User: What is the target, and where is the binding site?

Model: It is KefF, the ancillary protein of a glutathione-regulated potassium-efflux system in Pseudomonadota. The site spans several helices, a strand and neighbouring loops. Structures and binding changes alike come from computational predictions, not measurements.

User: The target sequence is: MHALIVVSHPLPDSLTHSVATAIAQGIAESDPQNSSELADLTQEGFNPTFTAEDMAAFHLTGATPAEVVAEQSRIDKADALVLVFPVYWWSMPGLLKGWIDRVFSNGWAYEETADGNVVKKLGRLRVHLVALGAASQKNLRYSRVYRCV

The starting antibody Fv is: VH: EVQLQESGPSLVKPSQTLSLTCSVTGDSIFFNKRSWIRKFPGNKLEYMGYIFGRALRNYHPSLKSRISITRDTSKNQYYLQLNSVTTEDTATYYCARYYMQYWGQGTSVTVSS VL: DIVLTQSPATLSVTPGDSVSLSCRASQSIKVDLHWYQQKSHESPRLLIKYGAALASGIPSRFSGSGSGTDFTLSINSVETEDFGMYFCQQDESKPYTFGGGTKLEIK

Predicted structure:
């Protein structure tokens, strides 16, 4: 199985990156046929801004933006999607949220039928969220680790 | 910052084994396909193969009988072995990370008696 | 093997000109085409991924288009730093292959 591990953190040496590395190591140790790919949204310069071009793509009146097609193509090669991120304001970072907003588009992630129903198209993909809180002995009161399947 | 650097001999005799090392800093080699590419005289590029994850490897069919790509994750290095070299293996050898947005500087290898 | 045919082999231009480089695949590779620049004595640099997505840190004067078999790299207002070799590469089908390159040179 192949996992796409998406990290969203402004710094390259973060706990977020260390956790992503540990997950990749665990995946590799569980089965020698497993593999993983890192998608570092900060390092890759992904633009999280949802624009009129994205709206046209979601309404099927315009082409999907090229950078979105690139992300969809890398997800299409994966069996599992792992999102690793620090918690900001009780949620995921804006960069990761914007990636989700733009990438999971109509016609790829789901399809809106003529009668207004929605058909999900990514049932094959297993999604895991690894939400990280920060702590030390003095700061443990703020830390949480979340996992979702 | 991700950096890759090739090291190894610049001259290898025919029939010997070419061995190259890619040293990686700023990135874990567990992630992404870790590739070897070579550039022949005349600017022809060949994708030689990759190592991916723990055990997945893919080799160019023309090289499959004599190529081996391995890794050492404790050193964050991966390696190329090319057996039974001929003068046709004279090239500049690159290591790269998929989508090949990070390349080493390249190392020139001449196969000559 | 998928053959990528790049044309022209050499393109001579004056800085400030706009140019287009062609890459044609022997069979459909969908959008799985990537463009690289290689200057003299340097390593290749990724410019465009998946036909049209600009790689991080690449100037906006570079753009890519196409899908299937016909792909184009465009440079709007060539700068002196842009001269060198340009290669296309596909990863839709193994073995992964490169085009023969286009040399962009000063006129």
């Amino acid at each position: 199985m192949h996992a796409l591990i998406v990290v969203s953190h402004p710094l390259p040496d973060s706990l977020t990156h260390s956790v992503a590395t540990a997950i990749a190591q665990g995946i590799a140790e569980s089965d020698p046929q497993n593999s993983s790919e890192l998608a570092d949204l900060t390092q890759e310069g992904f633009n999280p801004t949802f624009t009129a071009e994205d709206m046209a793509a979601f309404h099927l009146t315009g082409a999907t933006p090229a950078e979105v097609v690139a992300e969809q193509s890398r997800i299409d090669k994966a069996d599992a999607l792992v999102l690793v991120f620090p918690v900001y304001w009780w949620s995921m970072p804006g960069l990761l949220k914007g990636w989700i907003d733009r990438v999971f588009s109509n016609g790829w992630a789901y399809e809106e039928t003529a009668d207004g129903n929605v058909v999900k198209k990514l049932g094959r993909l297993r999604v895991h969220l690894v939400a990280l809180g920060a702590a030390s002995q003095k700061n443990l009161r703020y830390s949480r680790v979340y996992r979702c399947v | 910052e991700v950096q890759l650097q090739e090291s190894g001999p610049s001259l290898v005799k025919p029939s010997q084994t070419l061995s190259l090392t890619c040293s990686v800093t700023g990135d874990s080699i567990f992630f992404n396909k870790r590739s070897w590419i070579r550039k022949f005289p005349g600017n022809k590029l060949e994708y030689m193969g990759y190592i991916f994850g723990r055990a997945l490897r893919n080799y160019h069919p023309s090289l499959k009988s004599r190529i081996s790509i391995t890794r050492d994750t404790s050193k964050n290095q991966y390696y190329l072995q090319l057996n039974s070299v001929t003068t046709e293996d004279t090239a500049t050898y690159y290591c790269a990370r998929y989508y090949m947005q990070y390349w080493g500087q390249g190392t020139s290898v001449t196969v000559s008696s | 093997d998928i053959v990528l045919t790049q044309s022209p082999a050499t393109l001579s231009v004056t800085p400030g000109d706009s140019v287009s480089l062609s890459c044609r695949a022997s069979q459909s590779i969908k959008v799985d085409l990537h463009w690289y620049q290689q200057k003299s004595h340097e390593s290749p640099r990724l410019l465009i991924k998946y036909g049209a997505a600009l790689a991080s840190g690449i100037p906006s004067r570079f753009s890519g288009s196409g899908s299937g078999t016909d792909f184009t790299l465009s440079i709007n207002s060539v700068e002196t730093e842009d001269f060198g070799m340009y290669f296309c590469q596909q990863d839709e089908s193994k073995p992964y292959t490169f085009g023969g390159g286009t040399k962009l040179e000063i006129k």

Numbering is sequential along each chain. H: and L: mark heavy and light chains, and unprefixed residues are the target's.

In CDR-H1, H:N32 hydrogen-bonds to the S36 and L38 backbones and touches E37. In CDR-H2, H:F52 contacts H2, S35 and S36. Does H:N32F with H:F52T help, hurt or do neither?

Model: It hurts predicted binding badly, leaving no reliable pose. Phenylalanine may disrupt the bonding along the strand, but either substitution could be responsible.

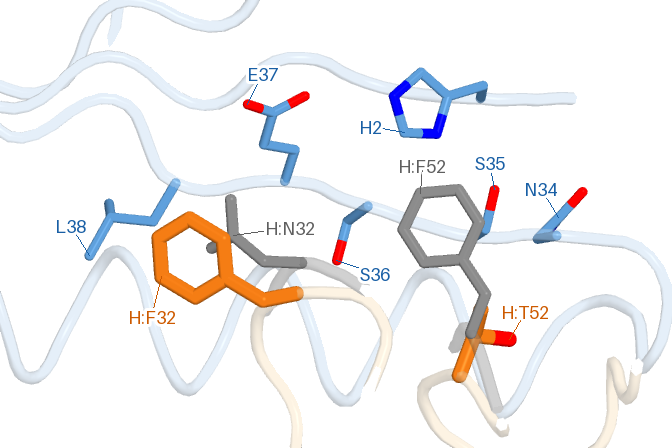
H:N32F and H:F52T near S35–L38, with old side chains gray, new ones orange and target residues blue. Throughout, dashed lines are the polar contacts of just the one model drawn; the description keeps to bonds found in a majority of the models.

User: L:S56 in CDR-L2 grazes Q43, E44 and G45. Is L:S56Y predicted to bind worse?

Model: No, better, and it becomes the parent, the best design so far. Tyrosine rests against E44 and G45, probably covering surface that serine hardly reaches.

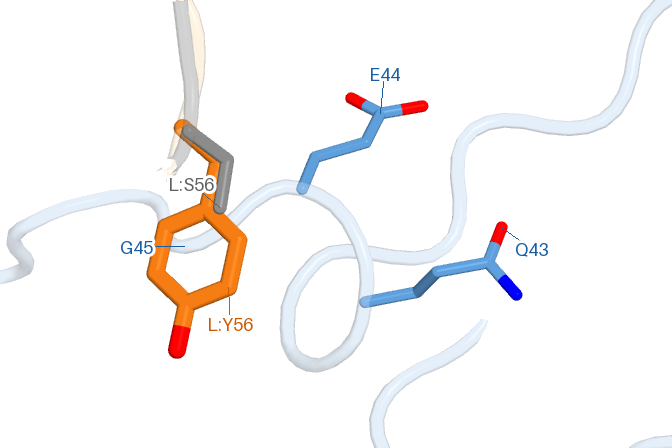
L:S56Y beside Q43, E44 and G45.

User: H:A55 touches P32 and shares a backbone hydrogen bond with it. H:Y99 in CDR-H3 contacts and hydrogen-bonds to R74. Is binding preserved with H:A55G and H:Y99W?

Model: No, predicted binding falls sharply, with no dependable pose. Glycine may loosen the loop, or tryptophan may miss the hydroxyl that suits R74.

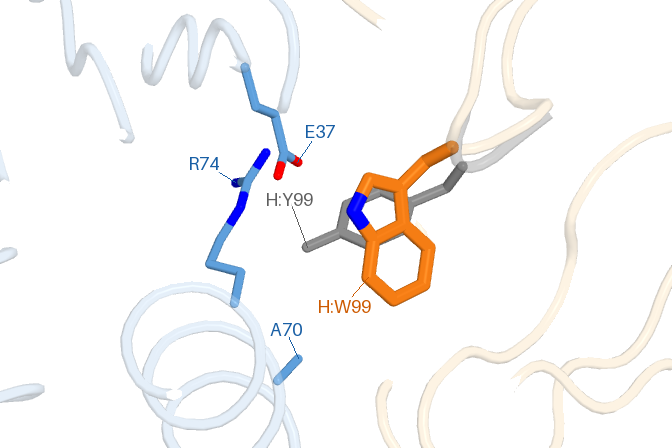
H:Y99W near E37, A70 and R74, overlaid on the parent's pose.

User: H:N32 holds the strand, and L:Y50 lies against helix residues A70 and S73. How does H:N32F with L:Y50E rate?

Model: It greatly hurts modelled binding, and placement is uncertain. H:N32F is suspect in both of its mutants, though losing the light-chain ring could also matter.

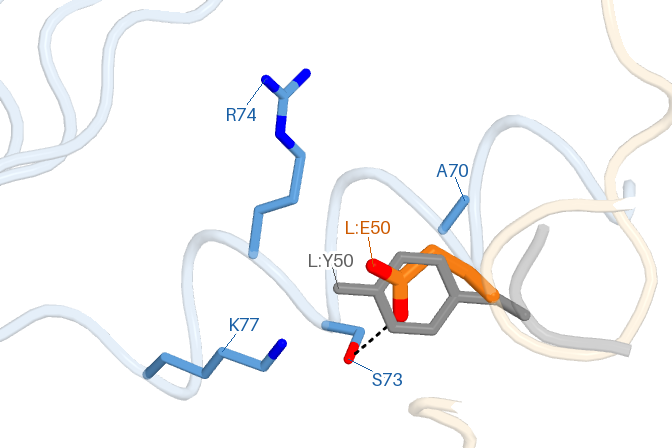
L:Y50E near A70, S73, R74 and K77.

User: H:F31 nestles among A20, T21, A24 and L38, while L:Y56 covers E44 and G45. Is H:F31L with L:Y56S worse than the parent?

Model: Yes, it is predicted to bind worse. Leucine keeps only L38, and serine just brushes E44. Undoing the earlier tyrosine gain may explain the drop, so leucine's share is unclear.

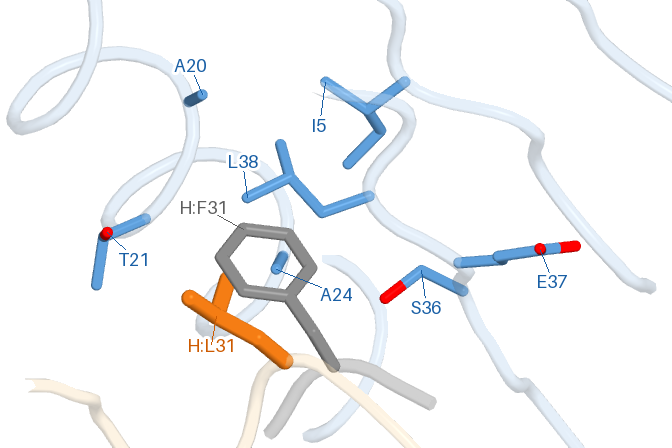
H:F31L among A20, T21, A24 and L38.

User: L:Y50 contacts A70 and S73, and L:A53 touches A66. Does binding survive L:Y50N with L:A53E?

Model: No, the prediction is far weaker and gives no trustworthy pose. Both polar replacements plausibly suit this alanine-rich helix face poorly.

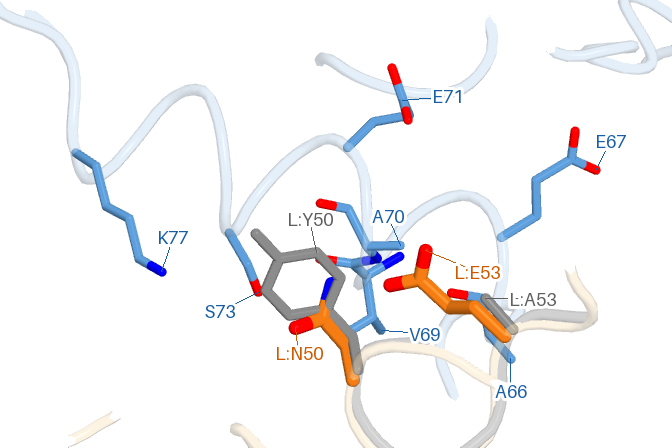
L:Y50N and L:A53E near A66, A70 and S73, overlaid on the parent's pose.

User: L:A53 meets A66, and L:Y56 meets E44 and G45. Is L:A53F with L:Y56N helpful, harmful or neutral?

Model: Very harmful to predicted binding, with no settled pose. Phenylalanine may crowd the helix, while asparagine gives up a useful ring.

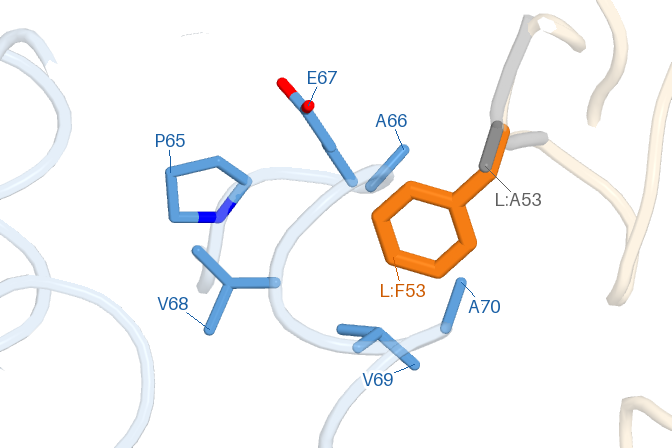
L:A53F near A66, E67 and A70, overlaid on the parent's pose.

User: H:F31 sits between the A20–A24 helix and L38, and L:A53 against A66. Does H:F31H with L:A53Y bind worse?

Model: Yes, far worse in the model, which cannot place it reliably. Histidine may be too polar for that greasy patch, or tyrosine too large beside A66.

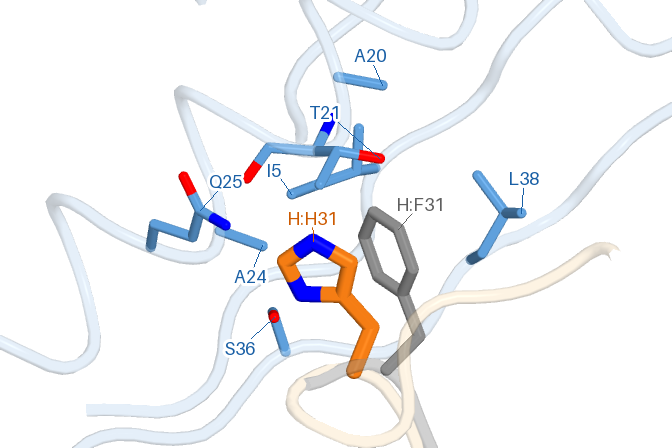
H:F31H near A20, T21, A24 and L38, overlaid on the parent's pose.

User: H:A55 bonds to the P32 backbone, and H:L56 leans on Q33. Is binding preserved with H:A55V and H:L56V?

Model: No, predicted binding is reduced. H:V55 touches P32 without the hydrogen bond, and H:V56 only skims P32 and N34. H:R97 gains a bond to Q43, but H:N32 loses its bond to S36, and H:R54 its bond to E29. The branched valines may shift the loop.

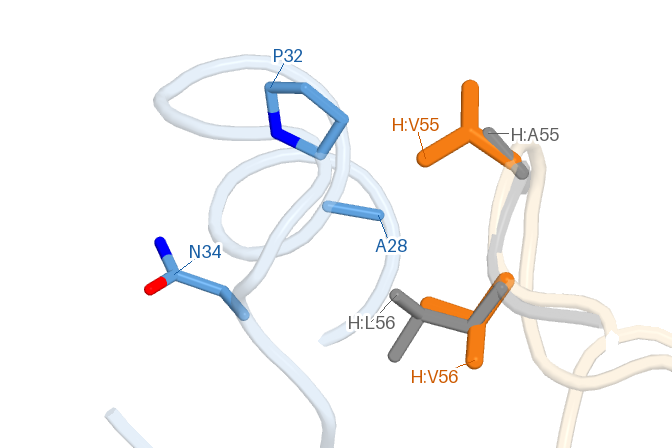
H:A55V and H:L56V near A28, P32 and N34, with the parent overlaid on the new pose.

User: H:N32 bonds to S36 and L38 and touches E37. How would you rate H:N32S alone?

Model: It hurts computed binding. Serine makes only glancing contact with all three, and both hydrogen bonds disappear. It is probably too short to anchor the loop to the strand.

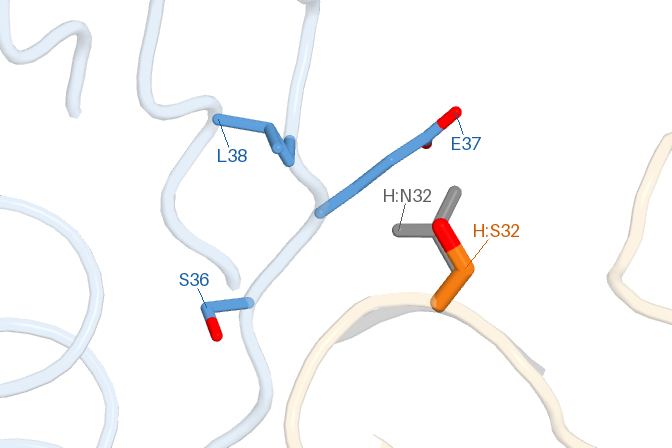
H:N32S beside S36, E37 and L38.

User: H:R54 contacts A28 and P32 and bonds to the E29 backbone. H:L56 touches Q33. Is H:R54G with H:L56K a worse binder?

Model: No, it is predicted to bind better and becomes the parent. Glycine forms a backbone hydrogen bond with N34, while lysine bonds to S35 and the Q33 backbone. A flexible turn and a long donor may together suit this polar edge.

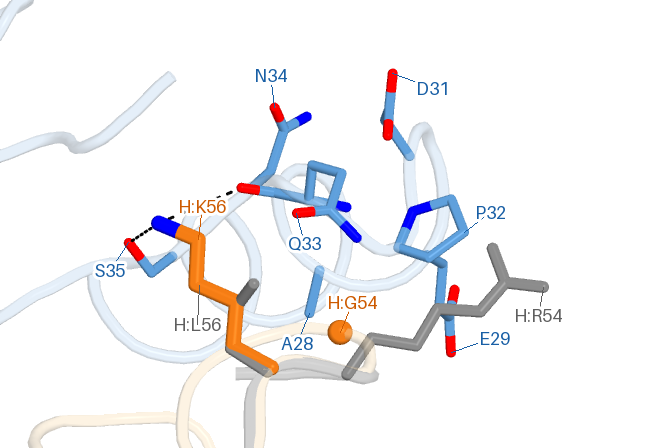
H:R54G and H:L56K near E29 and P32–S35.

User: H:R97 in CDR-H3 grazes Q43, and L:Y50 contacts A70 and S73. Does binding hold with H:R97P and L:Y50P?

Model: No, modelled binding drops steeply, without a credible pose. Either proline could distort its loop, and the tyrosine ring is gone too.

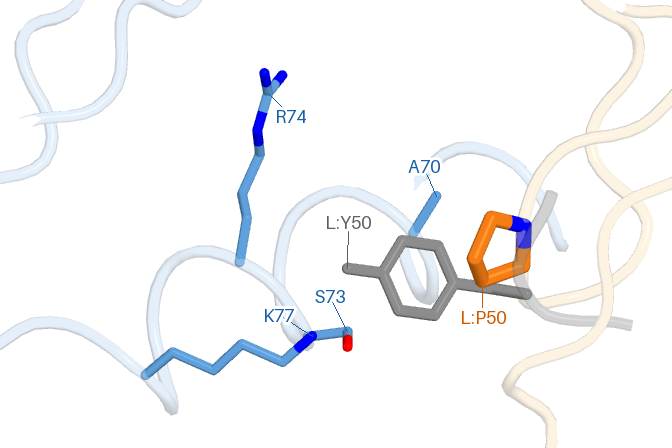
L:Y50P near A70, S73, R74 and K77.

User: H:N32 grips S36–L38, and L:Y56 covers E44 and G45. Does H:N32D with L:Y56F help, hurt or do neither?

Model: It is neutral in the prediction, so the parent stays. Aspartate keeps both hydrogen bonds despite the like charge of E37, and phenylalanine keeps the ring's contacts. Shape seems to matter most at both positions.

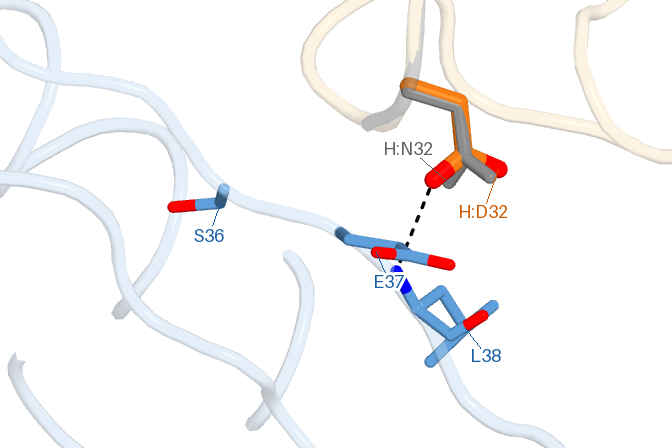
H:N32D beside S36, E37 and L38.

User: H:F30 now contacts A24, Q25 and A28, and H:F52 contacts H2 and S35. Is H:F30I with H:F52L worse?

Model: No, predicted binding improves, making this the parent. Isoleucine keeps A24 and Q25, and leucine keeps H2 and S35. The contacts don't explain the gain, since the H:G54 bond to N34 and the L:D91 salt bridge to K77 are lost.

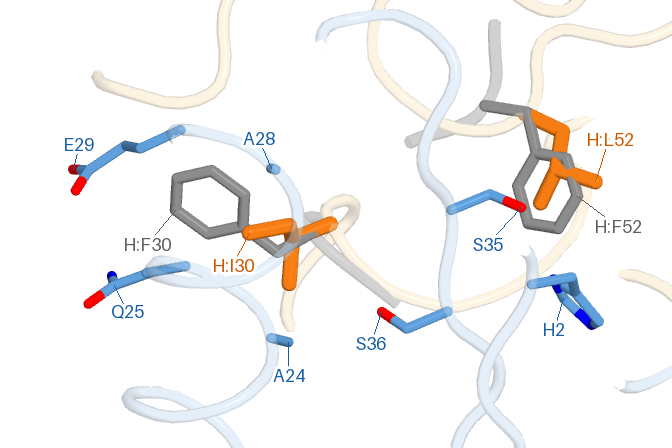
H:F30I and H:F52L near H2, A24, Q25 and S35.

User: H:F31 touches A20, T21, A24 and L38, and H:L52 touches H2 and S35. Is binding preserved with H:F31I and H:L52E?

Model: Preserved and improved, by prediction, so both carry forward. Isoleucine trades A20 for E37, and glutamate keeps only S35. Hydrogen bonds from H:G54 to N34 and H:Y99 to R74 return, although H:A55 leaves P32. The pair may let the heavy chain seat better.

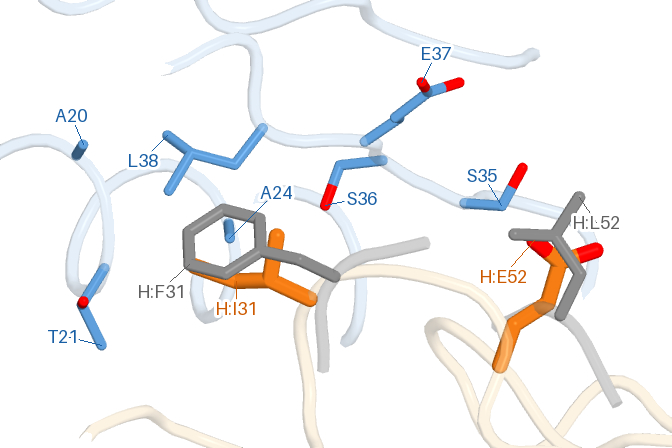
H:F31I and H:L52E near T21, A24 and S35–L38.

User: L:A53 touches A66. What is the verdict on L:A53L alone?

Model: It hurts predicted binding greatly. Leucine reaches E67 as well as A66, and some heavy-chain contacts shift, but these changes don't explain the loss. Every larger residue tried here appears in a much poorer mutant, suggesting limited room.

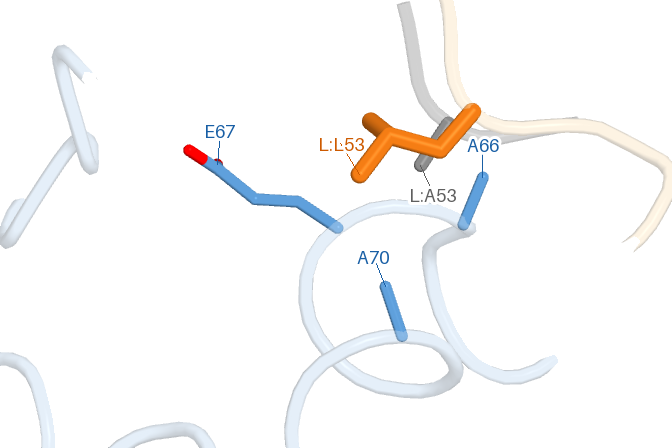
L:A53L beside A66, E67 and A70.

User: Which design is best overall?

Model: The one carrying H:F30I, H:F31I, H:F52E, H:R54G, H:L56K and L:S56Y. It has a confidently modelled interface and is predicted to bind far better than the start.

Its sequence is: VH: EVQLQESGPSLVKPSQTLSLTCSVTGDSIIINKRSWIRKFPGNKLEYMGYIEGGAKRNYHPSLKSRISITRDTSKNQYYLQLNSVTTEDTATYYCARYYMQYWGQGTSVTVSS VL: DIVLTQSPATLSVTPGDSVSLSCRASQSIKVDLHWYQQKSHESPRLLIKYGAALAYGIPSRFSGSGSGTDFTLSINSVETEDFGMYFCQQDESKPYTFGGGTKLEIK

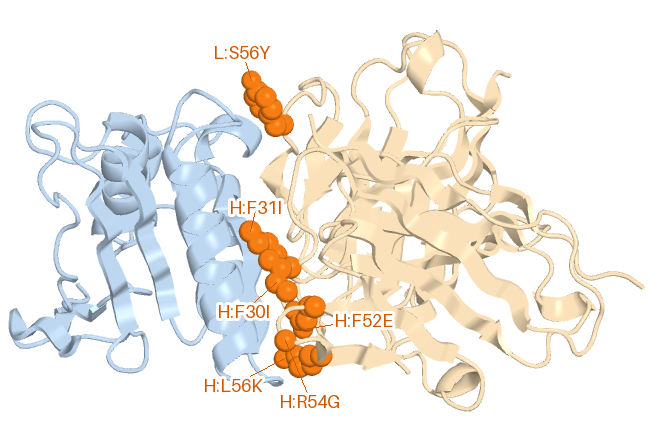
The whole final complex, with the target pale blue, the binder pale orange and side chains that differ from the start as orange spheres.

User: What does this target want from a binder?

Model: The predictions favor hydrogen bonds along the strand and its adjoining loop. That means asparagine, or perhaps aspartate, at H:32 for S36 and L38, and H:G54 with H:K56 for N34 and Q33. Isoleucines at H:30 and H:31 suit the T21–A28 helix, and H:E52 fits beside S35, though each arrives with a partner substitution.

They also favor a ring at L:56 over E44 and G45, and a small residue at L:53 against A66. The best design retains L:Y50 on A70 and S73 and H:Y99 on R74, with L:D32 and L:D91 forming salt bridges to K77.

The clearest things to avoid are shortening H:32 to serine and enlarging L:53. Phenylalanine at H:32, paired valines at H:55 and H:56, and replacing L:Y50 also look unfavorable, though that evidence comes only from double mutants.